Interviewer: A phenylalanine sits on a helix of our target, a TetR family transcriptional regulator from Actinomycetes, in a site ringed with charged side chains. Facing it is a 65-residue minibinder.

The target sequence is: MTRDAIVDAAAELMYVHGVAGTSVDKVLAASGAGKSQMYHYFKNKDQLVEAVITRFLENILGNQPTIFELHDWADFDQWAREILAIQTTPKGPIACPLGNLTGELGDDPKMAPLLDKAYREWESHLQRGLESLREQGKLVEGADPARLAQAALTCVQGGLLMAHLRHDVTPIADALKIALDHLRSHARP

The starting binder is: MSSRYAGFTEADLRLWEAAERDLPDADPEDAKEFLALYRYFVSEEGMSMRDAFLEAKRIMREARQ

Modelled complex:
């Protein structure tokens, strides 16, 4: 409970202000935790940032849970609708929290590998769905599920970036269509 | 906007709703237990989030038999 309160406060602050703009003291004030409670769970700010990256991915995947159960082509359509639904809330298109951190920390030799690990886990869920389609005989023989999953998520990241920047869902809607069309171009009749 | 279920985010609720489809007659207390199992498997067991989701769902389903 106290650990979750610290991580959730840090995630909110780091989403808004970045890691550099978020001090441990501000996290403690926002969470109601003390320094001894913080250092019981996290030896330093880097460990807290690692927990925040995990929490960001948990929130992202929780908003697109069909990604955990991709059994047929219709499930990939549902996955895309889940992403688009998040972007059509009254608050408008939201920036990807992992995308934001990658922009801030992509050159940081300690943090970049943690961000890469989070993206690889996200990709792995799409890849597993595509491997399931291949096992069912629904992909062409030369299809590469790992490369296809990476390409799909790359499209999604670009769409999220531009949708947020422009306050317009069209870029993410178009990116999702491009990603799904590309995946289906490898479908076996 | 804060969760209506003891600190649940919107992502938590959507994840629970996906699991609930396979858990007939589930109630809001089941959501708390499911999410606790899920977070435990991710943070303490180091499971992938998919495996944690499926394992938490399996445990909840078995407990109802």
């Amino acid at each position: 409970m106290t650990r979750d309160a610290i991580v959730d406060a840090a995630a909110e602050l780091m989403y808004v202000h970045g890691v550099a703009g978020t001090s441990v003291d501000k996290v403690l004030a926002a969470s109601g935790a003390g320094k001894s409670q913080m250092y019981h769970y996290f030896k330093n700010k880097d460990q807290l940032v690692e927990a925040v990256i995990t929490r960001f991915l948990e929130n992202i995947l929780g908003n697109q849970p069909t990604i955990f159960e991709l059994h047929d082509w219709a499930d990939f359509d549902q996955w895309a609708r889940e992403i688009l639904a998040i972007q059509t809330t009254p608050k408008g298109p939201i920036a990807c929290p992992l995308g934001n951190l990658t922009g801030e920390l992509g050159d940081d030799p300690k943090m970049a590998p943690l961000l890469d690990k989070a993206y690889r886990e996200w990709e792995s869920h799409l890849q597993r769905g595509l491997e399931s389609l291949r096992e069912q005989g629904k992909l062409v023989e030369g299809a590469d599920p790992a490369r296809l999953a990476q390409a799909a998520l790359t499209c999604v990241q670009g769409g999220l970036l531009m949708a947020h920047l422009r306050h317009d869902v069209t870029p993410i809607a178009d990116a999702l269509k491009i990603a799904l069309d590309h995946l289906r171009s490898h479908a076996r009749p | 906007m804060s969760s209506r279920y003891a600190g649940f985010t919107e992502a938590d609720l959507r994840l629970w709703e996906a699991a609930e489809r396979d858990l007939p007659d589930a109630d809001p207390e089941d959501a708390k237990e499911f999410l606790a199992l899920y977070r435990y498997f991710v943070s303490e067991e180091g499971m992938s989030m998919r495996d944690a989701f499926l394992e938490a769902k399996r445990i909840m389903r078995e407990a109802r038999q």

What kind of evidence do we have?

Designer: Every structure and every verdict on binding here comes from computation, not from experiment. The phenylalanine is the target's F68, and the binder surrounds it with L15 from helix 1 and M49, R50 and F53 from helix 3. Helix 1 also lies along the target's G62 and N63.

Interviewer: The first candidate puts S48D in the binder's loop before helix 3. How does it fare?

Designer: It is superior by the score and becomes the current lead. Serine only grazes the target's E121 and H125, whereas aspartate forms a salt bridge with the target's R128, which seems to outweigh having the like charge of E121 nearby. Elsewhere, binder R39 pairs with target E58, and binder M49 meets target T54.

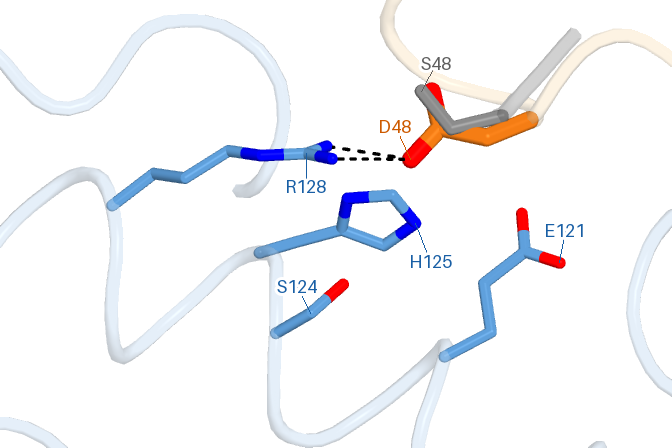
S48D near target E121, S124, H125 and R128, with the old side chain in gray, the new one in orange and target residues in blue. Here and below, any dashes link polar atoms that lie close in one sampled model; the discussion ignores those that don't recur across predictions.

Interviewer: What about A11Y, in helix 1?

Designer: That is computed to be strongly unfavorable. The alanine rests against the target's N59 and G62, its backbone hydrogen-bonded to N63. With tyrosine, no reliable bound arrangement emerges. Glycine lets a neighboring helix come very close, so there is probably no room for a ring.

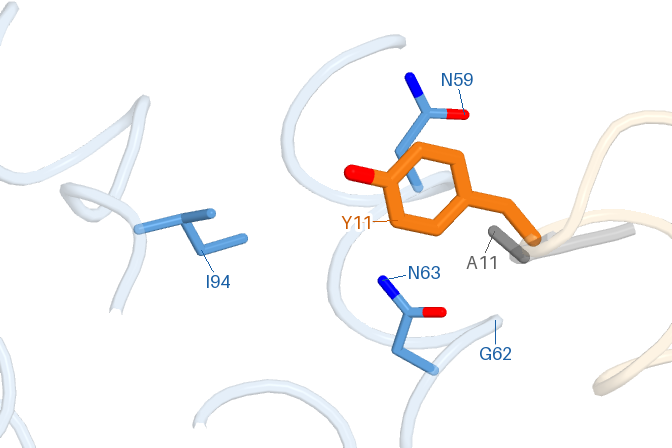
A11Y with target N59, G62, N63 and I94.

Interviewer: And A11E together with F53Y, in helix 3?

Designer: The pair is far inferior by the score. In the current lead, A11 fits against target G62, and F53 lies on target F68 and E69, but this candidate's placement is too uncertain to describe. Crowding a charge into the space at 11 could be costly, though this result cannot separate the substitutions.

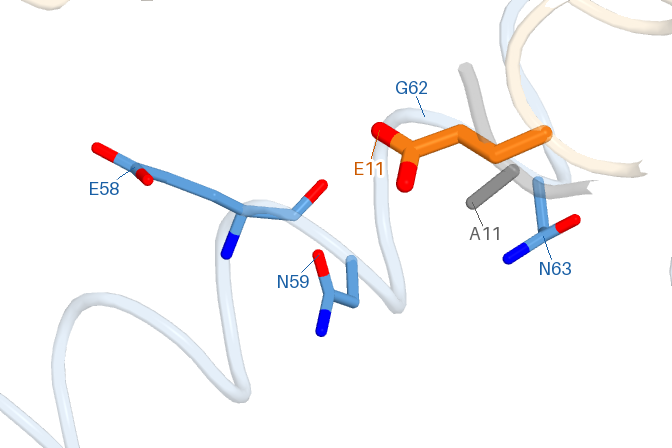
A11E with target E58, N59, G62 and N63.

Interviewer: What does S43Q do in helix 2?

Designer: It gives what is expected to be a weaker binder. Serine only brushes the target's R3, R55 and E58, while glutamine hydrogen-bonds to R3 and E58. Meanwhile, binder R39 trades its salt bridge with target E58 for one with D4. These contacts don't clearly explain the decline, and added hydrogen bonds evidently guarantee nothing.

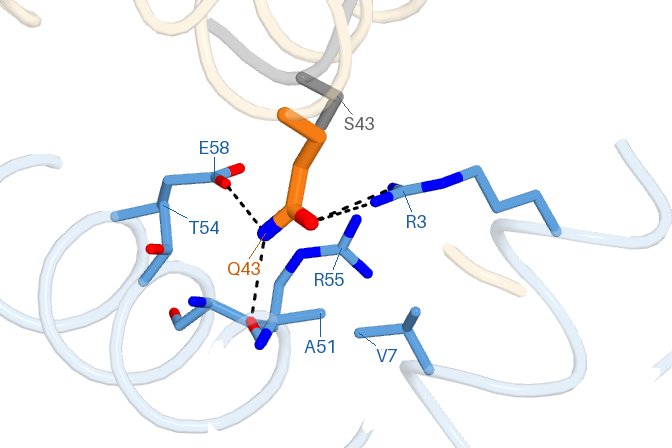
S43Q among target residues including R3, R55 and E58.

Interviewer: Suppose helix 1 takes R14K and helix 3 takes K57R.

Designer: The combination is computed to be highly unfavorable. R14 hydrogen-bonds to the target's N63 and leans on both N63 and I86, while K57 pairs with target E69. Both charges are preserved, yet the candidate has no dependable docking position. Lysine may be unable to replace arginine's flat, hydrogen-bonding tip, but either substitution could be responsible.

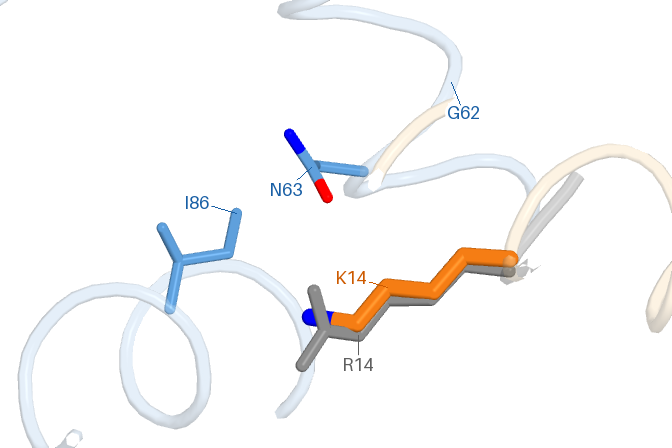
R14K with target G62, N63 and I86.

Interviewer: How does F53Y do alone?

Designer: This candidate is expected to be a stronger binder, and it takes over as the current lead. The ring stays against the target's F68 and E69, and the added hydroxyl hydrogen-bonds to E69, plausibly the source of the gain. Binder R39 loses its bridge to target E58, so that pairing looks dispensable. In hindsight, A11E is the likely problem in the earlier pair.

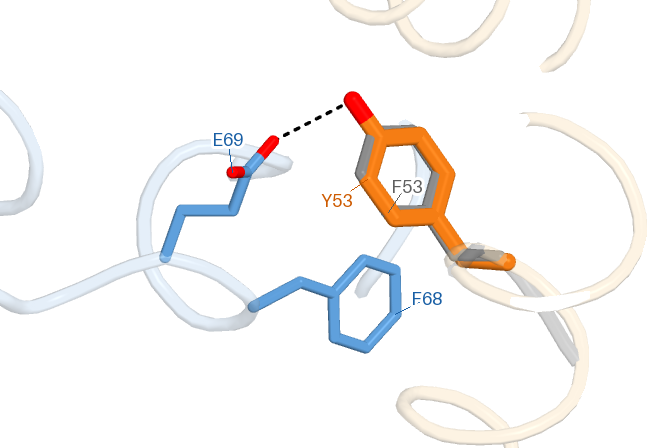
F53Y with target F68 and E69.

Interviewer: What happens with R39D, in helix 2?

Designer: By the score, it is markedly inferior. In the current lead, the arginine bridges to the target's D4 and D8 and lies against R55 despite their shared charge. The aspartate version cannot be placed with confidence. Repulsion from those target acids presumably outweighs any attraction to R55.

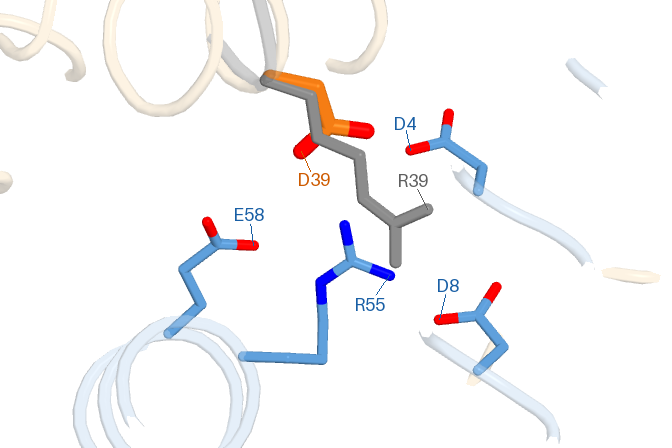
R39D laid onto the earlier design's pose, with target D4, D8, R55 and E58.

Interviewer: And D48K in the loop, with R50F in helix 3?

Designer: A much weaker binder is expected, with no trustworthy picture of the complex. D48K replaces the partner of target R128 with a like charge. R50F removes an arginine that is itself close to R128, but that rests on target F68 and hydrogen-bonds to its backbone. Either change could do the damage.

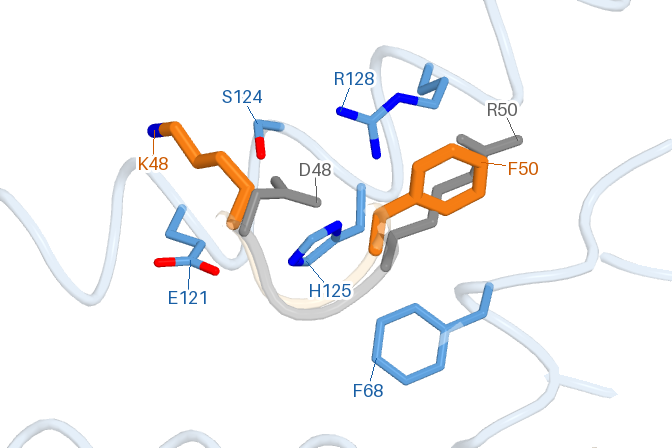
R50F and D48K with target F68, E121, S124, H125 and R128.

Interviewer: Back in helix 1, how does L15V compare?

Designer: It is far inferior by the score. Leucine touches the target's G62 and F68 and shares a backbone-to-backbone hydrogen bond with G62. Valine keeps only the packing against G62, apparently being too short to reach F68. Binder D48 settles against target E121 and H125, without making up the difference.

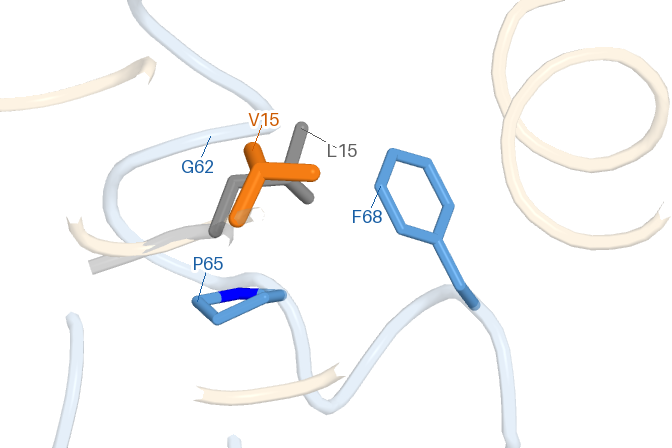
L15V with target G62, P65 and F68.

Interviewer: And a larger side chain there, L15F?

Designer: That too is computed to be very unfavorable. Phenylalanine still touches target G62 but loses F68, and its backbone hydrogen bond goes to N63 instead. Binder Y38 gains contact with target E58, but A11 leaves target G62, M49 leaves target T54, and Y53 loses its hydrogen bond to target E69. The bulk seems to shift the whole binder, suggesting that shape matters here as well as hydrophobicity.

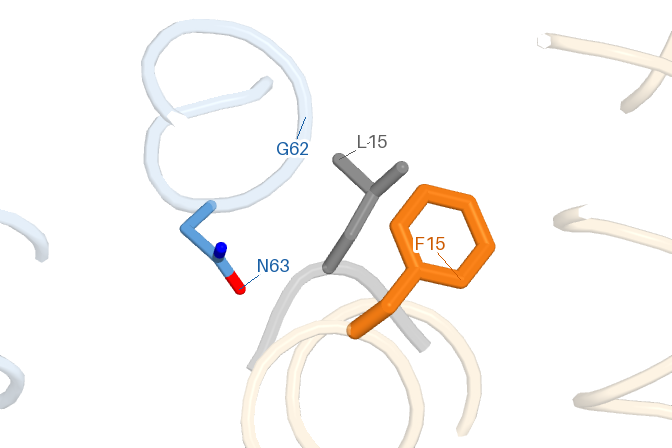
L15F with target G62 and N63, the old binder laid onto the new pose.

Interviewer: What comes of K32R in helix 2 with L54H in helix 3?

Designer: Together they are computed to be favorable, and both join the current lead. Position 32 has no lasting contact with the target either way. At 54, leucine's packing against target E69 gives way to a hydrogen bond from histidine to the backbone of target F68, while binder R50 gives up its own bond to that backbone. Binder R39 regains target E58, and D48 nestles against target E121 and H125. Histidine is the likelier contributor, but its effect isn't isolated.

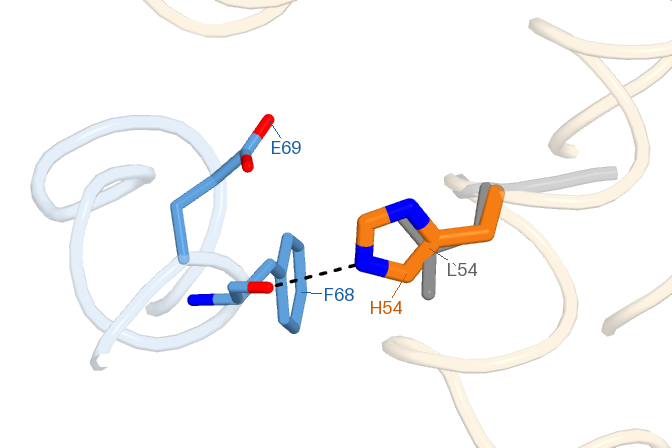
L54H with target F68 and E69.

Interviewer: How about Y38F and S43T, both in helix 2?

Designer: That candidate is expected to be a far weaker binder. Y38 only skims the target's F68, and S43 its R3 and E58, yet changing them leaves no convincing bound structure. Such light contacts don't explain it, although threonine's branched side chain is often awkward in a helix.

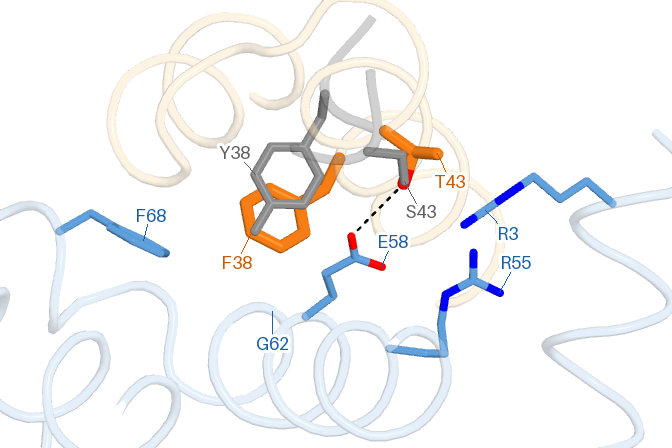
S43T and Y38F with target R3, R55, E58, G62 and F68.

Interviewer: What about R14M in helix 1 with E44Y in helix 2?

Designer: It is greatly inferior by the score, and its position on the target is uncertain. Methionine cannot reproduce arginine's hydrogen bond to target N63, and tyrosine removes a negative charge just within reach of target R3. Both candidates that replace R14 fare badly, which hints that it matters, but each carries another substitution.

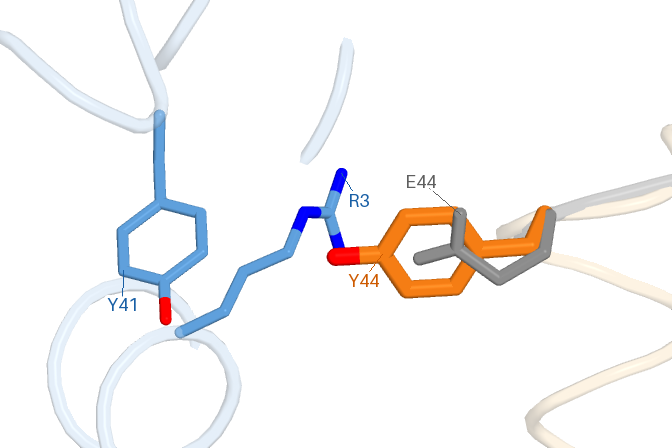
E44Y laid onto the earlier design's pose, with target R3 and Y41.

Interviewer: And E17L in helix 1 with Y40K in helix 2?

Designer: This pair is superior by the score and is carried forward. Neither position holds a steady contact with the target, before or after. Elsewhere, binder S43 gains a hydrogen bond to target E58, and D48 eases off target E121 and H125. The effect may be indirect, through how the helices settle, and neither substitution can be credited alone.

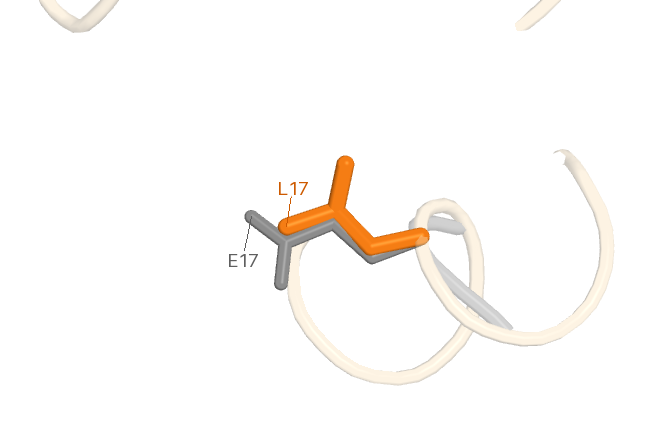
E17L, with no target residue close enough to be drawn.

Interviewer: How does R21K in helix 1 do alongside Y38F?

Designer: It is computed to be unfavorable, so the current lead stands. Position 21 makes no sustained target contact with either side chain. The ring at 38 goes from grazing target F68 to grazing E58, and binder H54 gains packing against target E69. These contacts offer no clear cause. Both candidates with Y38F decline, so the hydroxyl may be useful, though it is never removed alone.

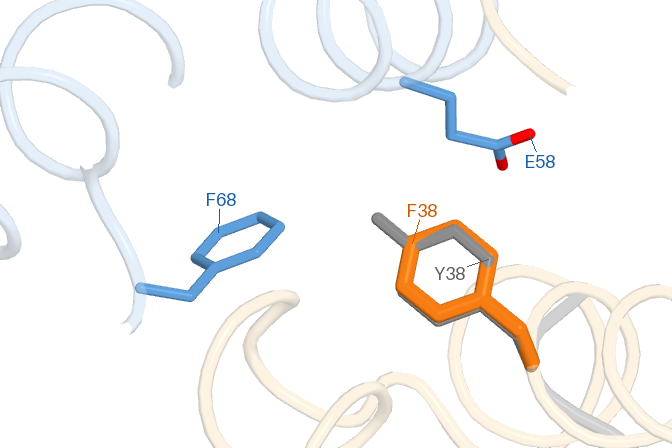
Y38F with target E58 and F68.

Interviewer: Which design comes out best overall?

Designer: The one carrying S48D, F53Y, K32R, L54H, E17L and Y40K. It is far superior to the start by the score, and its interface is predicted with confidence.

Its sequence is: MSSRYAGFTEADLRLWLAAERDLPDADPEDAREFLALYRKFVSEEGMDMRDAYHEAKRIMREARQ

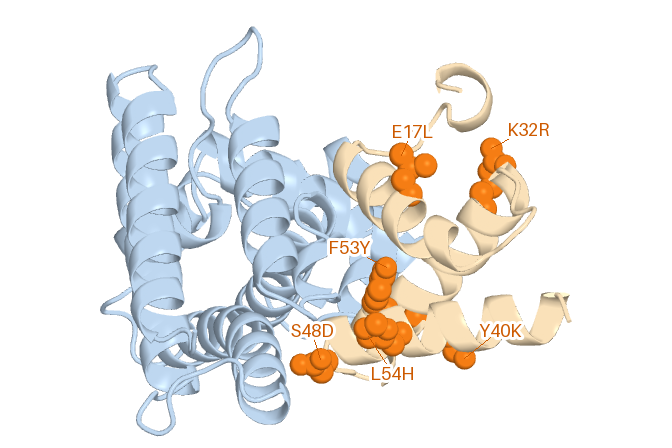
The whole final complex, with the target in pale blue, the binder in pale orange and side chains that differ from the start as orange spheres.

Interviewer: So what does this target want from a binder?

Designer: The predictions favor a closely fitted hydrophobic center around target F68. That means leucine at binder position 15, along with M49, which is never varied but also reaches the target's L57, E58, L61 and E121. Helix 1 appears to need a small residue at 11, against target G62, and probably arginine at 14, for target N63 and I86.

Around that center, they favor matched polar groups. Tyrosine at 53 and lysine at 57 engage target E69, and histidine at 54 bonds to the backbone of target F68. Aspartates at 48 and 51 pair with target R128, while arginine at 39 meets target D8 and E58, with a small serine at 43 also bonding to E58.

They argue against bulk, and probably charge, at 11, valine or phenylalanine at 15, an acid at 39 and glutamine at 43. Even conservative substitutions at lightly touching positions deserve caution.